Target, a cupin domain-containing protein from Betaproteobacteria: MVEPHAPIPATFEDFERQALAKGYEQALVRTWAPQQIVQQHRHDFHASALVVAGEMWLTQSGTTRHLVPGDTFELDRSEPHEERYGPDGATYWVARRTSAA

Starting antibody Fv: VH: QVQLQQSGPRLVRPSQTLSLTCAISGDSKSFDSYDLNWIRQSPSRGLEWLGYTIPDVGVLNDYAVSVKSRITVNPDTSRNQFTLQLNSVTPEDTALYYCARVDKYAVLKYWGQGTLVTVSS VL: QSALTQPASVSGSPGQSITISCTGTSSDIGGFNFFSWYQQHPDKAPKVLLYYGNLRASGVSSRFSGSKSGNTASLTISGLQAEDQADYHCSSYAGAPLFVFGGGTKLTVL

Structure prediction before any mutation:
Amino acid sequence: MVEPHAPIPATFEDFERQALAKGYEQALVRTWAPQQIVQQHRHDFHASALVVAGEMWLTQSGTTRHLVPGDTFELDRSEPHEERYGPDGATYWVARRTSAA
Amino acid sequence: QVQLQQSGPRLVRPSQTLSLTCAISGDSKSFDSYDLNWIRQSPSRGLEWLGYTIPDVGVLNDYAVSVKSRITVNPDTSRNQFTLQLNSVTPEDTALYYCARVDKYAVLKYWGQGTLVTVSS
Amino acid sequence: QSALTQPASVSGSPGQSITISCTGTSSDIGGFNFFSWYQQHPDKAPKVLLYYGNLRASGVSSRFSGSKSGNTASLTISGLQAEDQADYHCSSYAGAPLFVFGGGTKLTVL
Repeated sequence: MVEPHAPIPATFEDFERQALAKGYEQALVRTWAPQQIVQQHRHDFHASALVVAGEMWLTQSGTTRHLVPGDTFELDRSEPHEERYGPDGATYWVARRTSAA
Repeated sequence: QVQLQQSGPRLVRPSQTLSLTCAISGDSKSFDSYDLNWIRQSPSRGLEWLGYTIPDVGVLNDYAVSVKSRITVNPDTSRNQFTLQLNSVTPEDTALYYCARVDKYAVLKYWGQGTLVTVSS
Repeated sequence: QSALTQPASVSGSPGQSITISCTGTSSDIGGFNFFSWYQQHPDKAPKVLLYYGNLRASGVSSRFSGSKSGNTASLTISGLQAEDQADYHCSSYAGAPLFVFGGGTKLTVL
């Protein structure tokens, strides 16, 4: 759960510190190429991400969301999802954990 | 502590396939979390990114336009390795080839030792 | 896609400061901070110095700093030392292809 009044991190270092404090095990910067399509897949971890550059479309649970800088998304462990990235690609900061949510 | 160790031939004849292997140790998450890249370096073109593989989303690759029709990058997660295959080489493919892994900031932090590949008859 | 332009060579004396430029476009250096600087000594792989424009990689001396103005990024090395003699590469990871490198700058310490 995202806390209602938690500050939006301005740097990756702040994002990482907040994620680790919440019990996430690692944080990463992920950069995706223009027009990249990632077909439906799933991960062995829970993921929580903040989009920081570019744009993407995320499909999960039958719903597609258009995500721009400032937007967040969460993926439960083993949740099927697929992604498409905009004409300039995208970058997001992501926290991951394998422990139960 | 992450180490990348390269192997493969140093001499390849024109029209043949250049094949290089990169073994990764020191981090169990290398094939879970991080893009795995091939880069080459020559006096005429400097450093040139060739392509990558993203192991954590299946076989998803992207390649530089200059080599796109001839290149394949394949992960072998069971052996903690990934490979470069470059088909139909010419002397213009003579270069020092590096494998590299990004870090948590998505920059190329971990590099192999380099393999100088000469393409000539 | 677009090339990043660096001077071919730069020189300086021990103890002085030097700056190496890297010029791109509004689609990379100008529009984003997704660029980095690498140092490469002879017969060695490149080593990342700065990323996200101006953040120093772990273990990199504070003598190395980065900035940008418009479409031009700058690497500044203060207190120049003999071991700083190397090739320096800028790189962008803001678009396609995923990593684009400049032509490199040879730094000579006299």

The site centered on a target strand running from Gln26 to Trp32, flanked by a helix bearing Phe12, Glu13 and Glu16 and by a loop bearing His41, His43 and Phe45. Binder residues carry H: for the heavy chain or L: for the light chain, and target residues have no prefix. Numbering is sequential along each chain and follows no antibody scheme. All structures and effects on binding were computed, and none was tested by experiment.

Each mutant was made from the parent sequence, meaning the best design up to that point, and compared with it.

The first mutant, H:Asp35Glu with H:Val57Asn, was expected to leave the complex about as strong as before. In CDR-H1, the longer glutamate gave up the aspartate's salt bridge to Arg30 and only brushed that residue. In CDR-H2, asparagine lost the valine's packing against Val38 and His41. New packing between H:Leu60 and Trp32 may have offset these losses. The starting design remained the parent sequence.

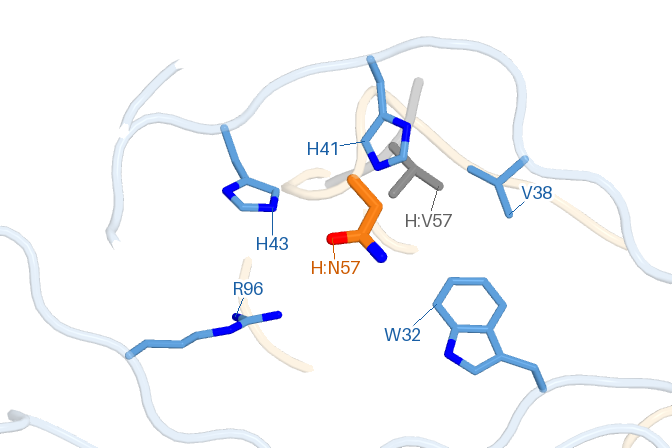
H:Val57Asn, with the old side chain in gray, the new one in orange, and target residues including Trp32, Val38 and His41 in blue. In every panel, a dashed line is a polar contact in that particular model; the description keeps to bonds found in a majority of the models.

The H:Ile54Leu and L:Gly31Val changes helped predicted binding, and both were carried forward. Isoleucine in CDR-H2 had rested on Trp32, whereas leucine, which branches farther from the backbone, reached Arg30 as well. H:Val57 and H:Leu60 also closed on Trp32, although H:Ala106 lost its packing on Val29. L:Val31 in CDR-L1, like the glycine, made no lasting contact. Better burial of the tryptophan was a plausible cause, but neither change was tried alone.

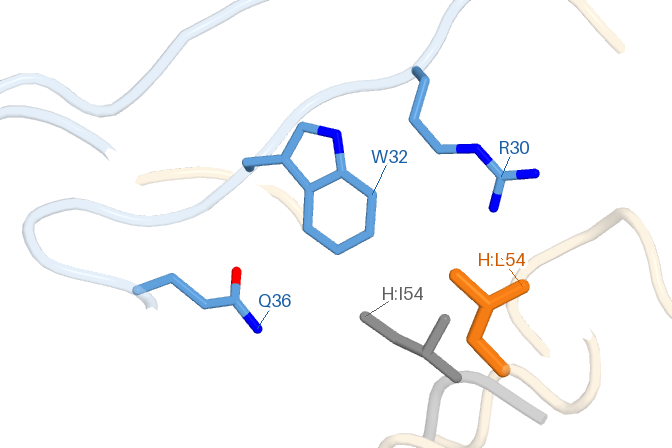
H:Ile54Leu beside target Arg30, Trp32 and Gln36.

A single change was made next, H:Asp35Ile, and the predicted outcome was a steep decline in binding. The aspartate only grazed Arg30 in this parent sequence, and the mutant could not be placed reliably on the target, so contacts did not explain the loss. A branched hydrocarbon may have been a poor substitute for an acid so near an arginine. The aspartate stayed.

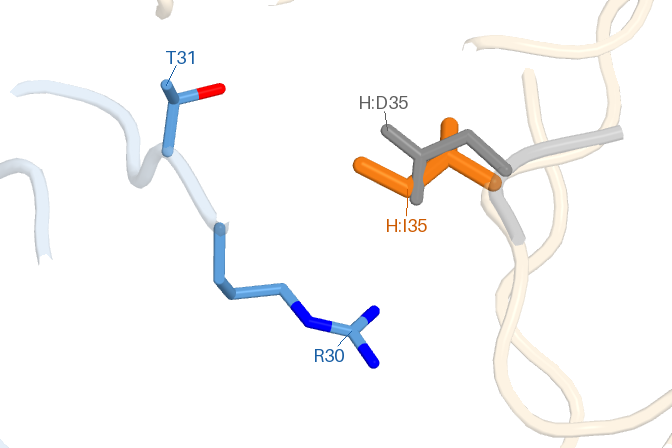
H:Asp35Ile laid onto the parent pose, near target Arg30 and Thr31.

The binder bearing H:Asp35Trp and L:Ala96Leu was predicted to engage the target far less tightly than the parent sequence, and it was dropped. L:Ala96 in CDR-L3 had no stable contact to lose at this stage, and the mutant gave no trustworthy bound structure. The result fitted a dislike of hydrophobic bulk in place of H:Asp35, though the leucine could have contributed.

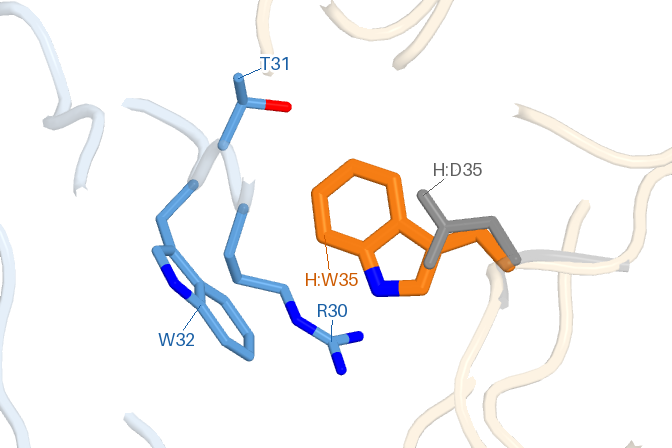
H:Asp35Trp laid onto the parent pose, near target Arg30, Thr31 and Trp32.

H:Ser33Thr with L:Gly53Val was expected to leave the strength of the complex essentially unchanged. In CDR-H1, threonine preserved the serine's backbone hydrogen bond to Arg30, but exchanged a hydrogen bond to Arg96 for packing on Leu28, perhaps an even trade. H:Ala106 regained Val29, while the CDR-L2 position formed no regular contact as glycine or valine. Neither change was kept.

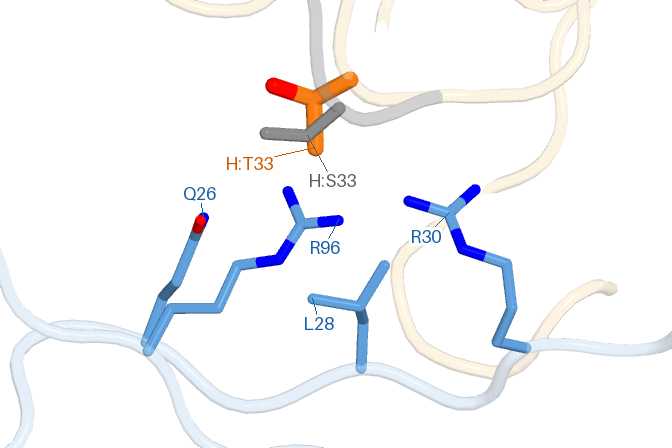
H:Ser33Thr among target Gln26, Leu28, Arg30 and Arg96.

The H:Ser30Gly and H:Lys104Pro changes were together roughly neutral for predicted binding. Glycine removed a hydrogen bond to Gln26. The CDR-H3 lysine had lain against Phe12 and Leu28, formed a salt bridge with Glu16 and hydrogen-bonded backbone to backbone with Val29. Proline, lacking both the charge and an amide hydrogen, instead packed on Val29 and made a backbone hydrogen bond to Thr31. The binder shifted, bringing H:Ala106 onto Thr31 and L:Phe34 onto Pro34, which may have compensated. The parent sequence stood.

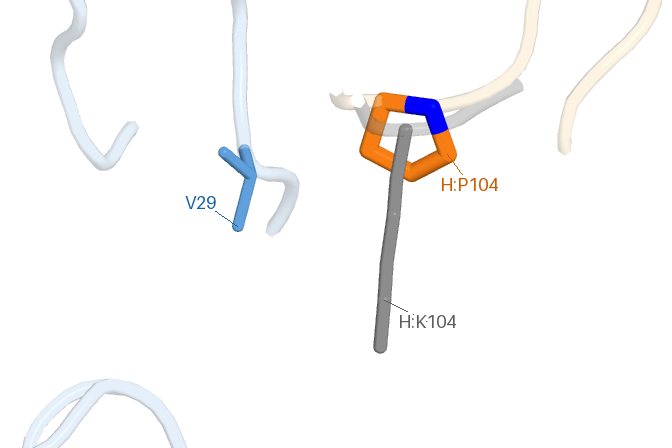
H:Lys104Pro beside target Val29, with the parent laid onto the new pose.

Two changes were then made, H:Lys104Phe and L:Tyr52Leu, and the computed outcome was a large decline. The CDR-L2 tyrosine had only skimmed Val29, and no dependable pose emerged for the mutant, which was set aside. Since the proline mutant had managed without the Glu16 salt bridge, lost charge alone seemed an insufficient reason. The rigid ring may have fitted poorly, or the tyrosine may have mattered more than its contact suggested.

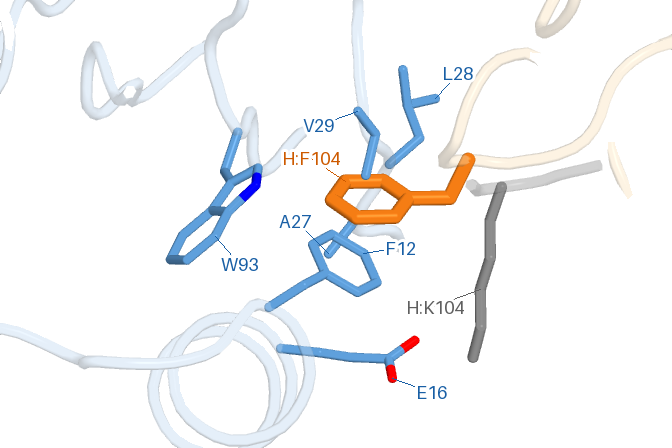
H:Lys104Phe laid onto the parent pose, near target Phe12, Glu16, Leu28 and Val29.

The binder bearing H:Ser33Ile and H:Gly58Pro was predicted to hold the target more tightly, and it became the parent sequence. Isoleucine replaced the serine's hydrogen bonds with packing against Gln26, Leu28 and Arg96, a reminder that long polar side chains also offer hydrocarbon surface. Proline had no steady partner but may have stiffened CDR-H2. In that loop, H:Leu60 gained Val38, H:Val57 left Trp32, and H:Leu54 and H:Asp56 lost their interactions with Arg30. The credit could not be divided between the changes.

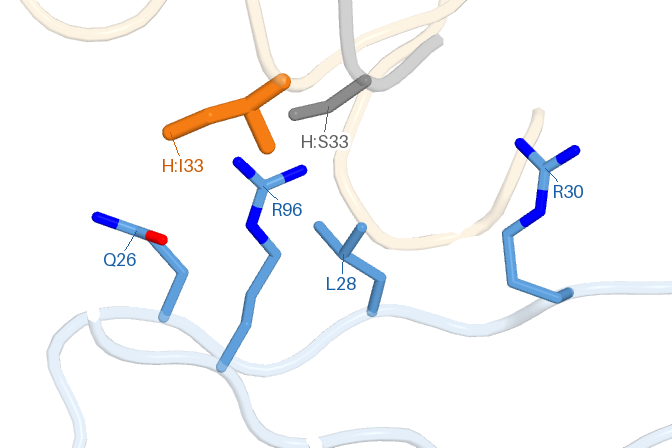
H:Ser33Ile among target Gln26, Leu28, Arg30 and Arg96.

L:Phe32His with L:Phe99Asn was expected to strengthen the complex, and both were adopted. The CDR-L1 phenylalanine had packed on Thr31, but histidine made no lasting contact, nor did either residue at the CDR-L3 position. L:Leu98 picked up Ala33, while H:Val57 lost His41. These contacts did not readily account for the gain.

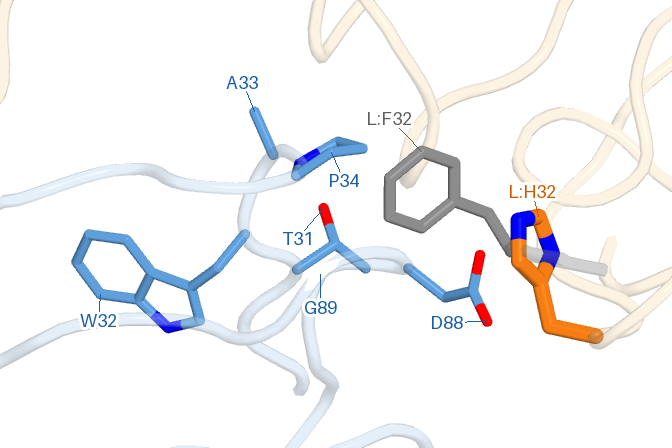
L:Phe32His near target Thr31, Ala33, Pro34 and Asp88.

The L:Ser27Asn and L:Ala96Trp changes hurt predicted binding and were discarded. In CDR-L1, the serine had hydrogen-bonded to Asp88, whereas asparagine merely brushed Pro34 and Pro87. The alanine, by now resting on Pro34, gave way to a tryptophan spread across Arg30, Thr31 and Trp32, and L:Leu98 lost Ala33. The ring's broader packing apparently did not repay what the pair disturbed.

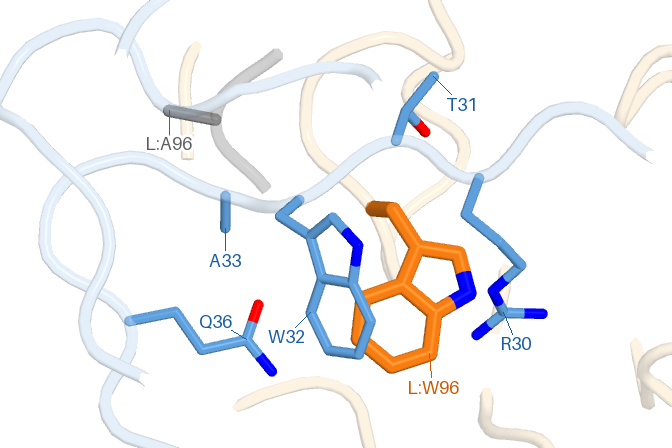
L:Ala96Trp near target Arg30, Thr31 and Trp32, with the parent laid onto the new pose.

CDR-H1 then received H:Ile33Glu and H:Asp35Lys, and the outcome was a severe decline in modeled binding. In the parent sequence, isoleucine packed on Gln26, Leu28 and Arg96, and the aspartate again formed a salt bridge with Arg30. The mutant sat in a different pose, with H:Glu33 hydrogen-bonded through its backbone to Thr64, and H:Lys35 meeting Gln40, Gly62 and Glu82. Repulsion between lysine and Arg30, along with the lost packing, may have disfavored the original site. Neither change was retained.

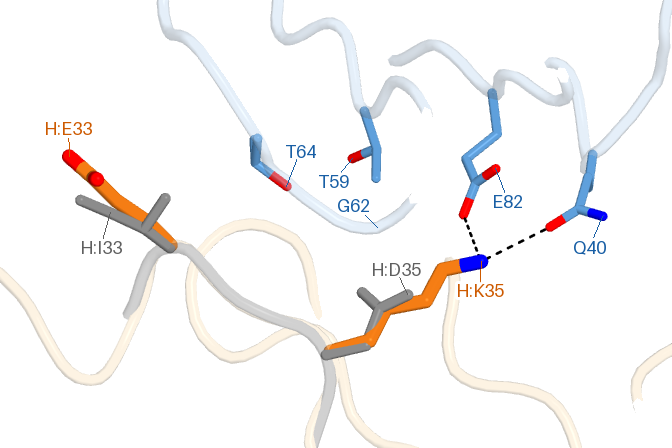
H:Asp35Lys and H:Ile33Glu near target Gln40, Gly62, Thr64 and Glu82, with the parent laid onto the new pose.

The binder bearing L:Leu98Asn was predicted to engage the target much more weakly than the parent sequence. This CDR-L3 leucine had covered Thr31, Trp32 and Ala33. Asparagine, similar in size but polar, held none of them, and H:Val57 also came away from His43 and Phe45. As the only change, it suggested that nonpolar packing here helped seat both chains. Leucine was kept.

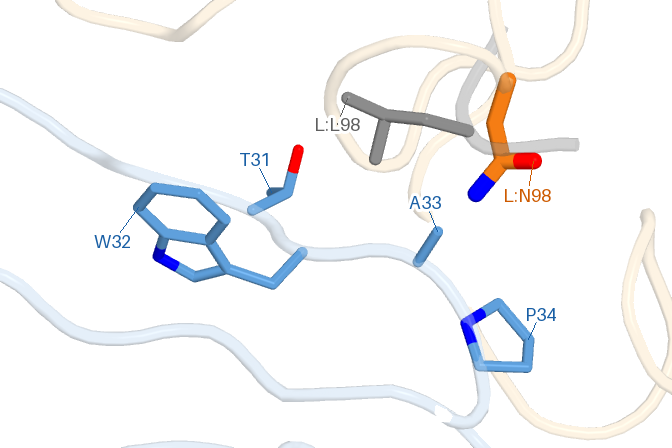
L:Leu98Asn beside target Thr31, Trp32, Ala33 and Pro34.

H:Tyr105Glu was expected to weaken the complex greatly and was not adopted. The CDR-H3 tyrosine had packed against Phe12 and Glu13 on the helix and hydrogen-bonded to Glu13. Glutamate touched Phe12 and Val29 but lost Glu13 altogether. Removing an aromatic hydrogen-bond donor and putting a negative charge near an acidic helix probably both carried a cost.

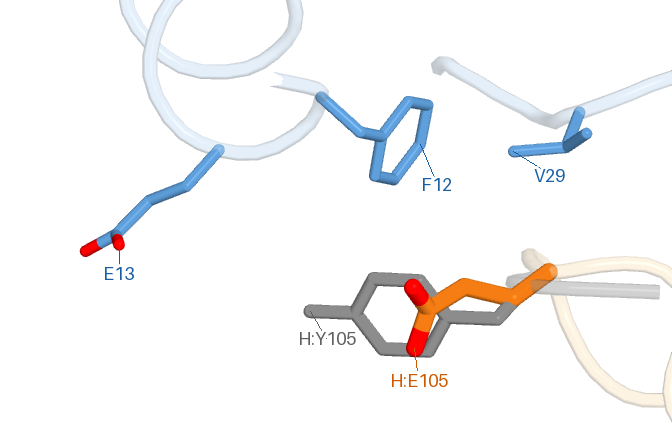
H:Tyr105Glu beside target Phe12, Glu13 and Val29.

The L:Ser27Arg and L:Ala96Leu changes reduced predicted binding, so the parent sequence stood. Arginine lay against Pro34 without replacing the serine's hydrogen bond to Asp88, and leucine failed to keep the alanine's contact with Pro34. L:Leu98 again lost Ala33. Both mutants that enlarged this pair thus suggested a preference for small residues, without showing which position mattered more.

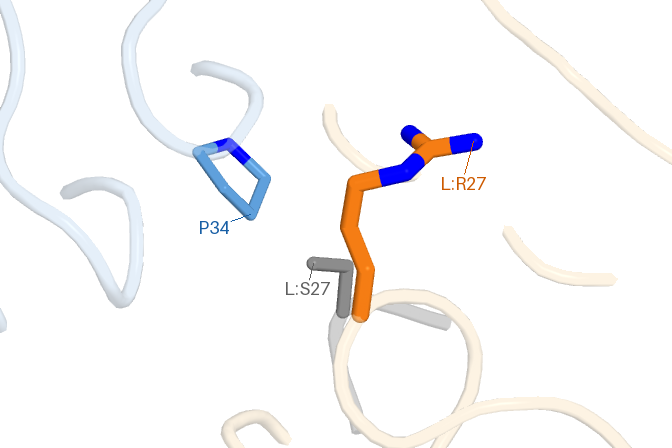
L:Ser27Arg beside target Pro34, with the parent laid onto the new pose.

A change was made in each CDR3, H:Tyr105Met and L:Ala94His, and the predicted outcome was a large decline. Methionine, like glutamate before it, packed on Phe12 and Val29 but missed Glu13, hinting that charge had not been the whole problem. Histidine traded the alanine's Thr31 contact for packing on Gly89 and a hydrogen bond to the Asp88 backbone. Arg96 also lost its packing with H:Ile33 and its salt bridge with H:Asp56. Either change could have contributed, and both were dropped.

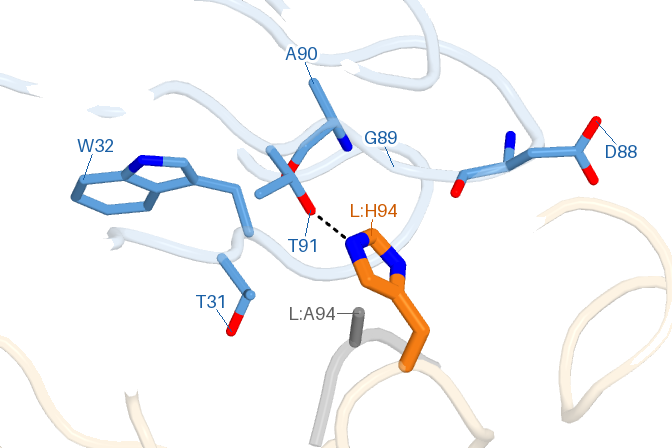
L:Ala94His near target Thr31, Asp88 and Gly89.

The binder bearing H:Ala106Gly was predicted to engage the target more tightly than the parent sequence, and the change was kept. The CDR-H3 alanine had packed on Val29, which glycine scarcely reached. Neighboring H:Tyr105 took up that surface, while L:His32 gained Pro34 and L:Phe34 lost Thr91. Removing the methyl group may have given the tyrosine the room or backbone freedom to settle against the strand.

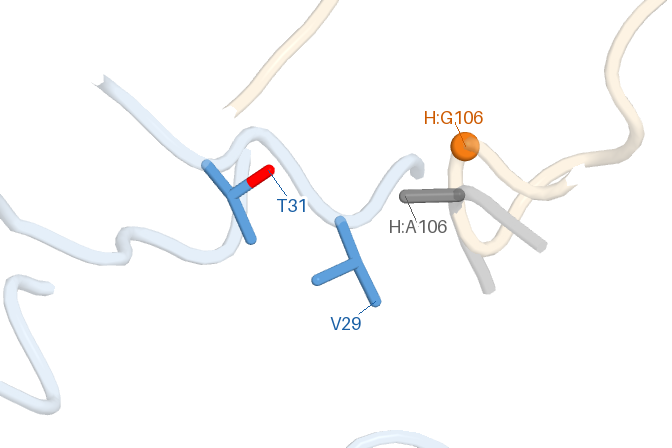
H:Ala106Gly beside target Val29 and Thr31.

This mutant was the best overall, with a confidently modeled interface and far better predicted binding than the start. It carried H:Ser33Ile, H:Ile54Leu, H:Gly58Pro, H:Ala106Gly, L:Gly31Val, L:Phe32His and L:Phe99Asn.

Final sequence: VH: QVQLQQSGPRLVRPSQTLSLTCAISGDSKSFDIYDLNWIRQSPSRGLEWLGYTLPDVPVLNDYAVSVKSRITVNPDTSRNQFTLQLNSVTPEDTALYYCARVDKYGVLKYWGQGTLVTVSS VL: QSALTQPASVSGSPGQSITISCTGTSSDIGVHNFFSWYQQHPDKAPKVLLYYGNLRASGVSSRFSGSKSGNTASLTISGLQAEDQADYHCSSYAGAPLNVFGGGTKLTVL

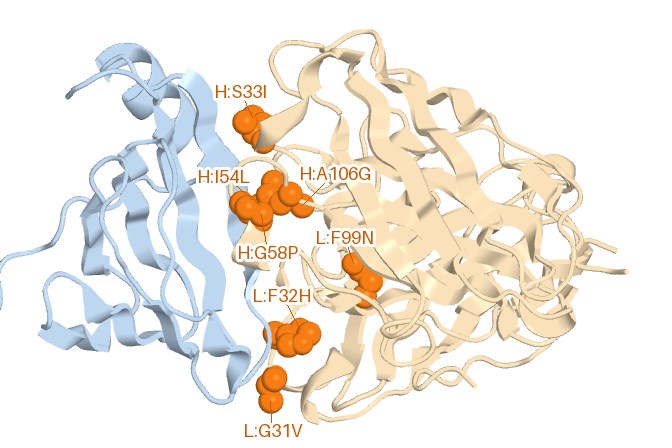
The final complex, with the target in pale blue, the binder in pale orange and side chains that differ from the start as orange spheres.

The predictions favored a binder that combined nonpolar packing along the target strand with matching charges around it. Single changes gave the clearest evidence: tyrosine at H:105 against Phe12 and Glu13, glycine beside it at H:106, leucine at L:98 near the end of the strand, and an acid at H:35 facing Arg30. In the final model, H:Asp56 also paired with Arg96 and H:Lys104 with Glu16, although the lysine could give way to proline in a shifted pose. H:Tyr34 covered Leu28, and the aliphatic H:Val57, H:Val59 and H:Leu60 covered Trp32, Val38 and the loop from His41 to Phe45.

Paired changes gave less direct support to isoleucine at H:33, leucine at H:54, proline at H:58 and the retained light-chain residues L:Val31, L:His32 and L:Asn99. The predictions disfavored mutants with a hydrophobic or positive side chain at H:35, a polar one at L:98, a nonaromatic one at H:105, phenylalanine at H:104 alongside leucine at L:52, or added bulk at L:27 and L:96 together.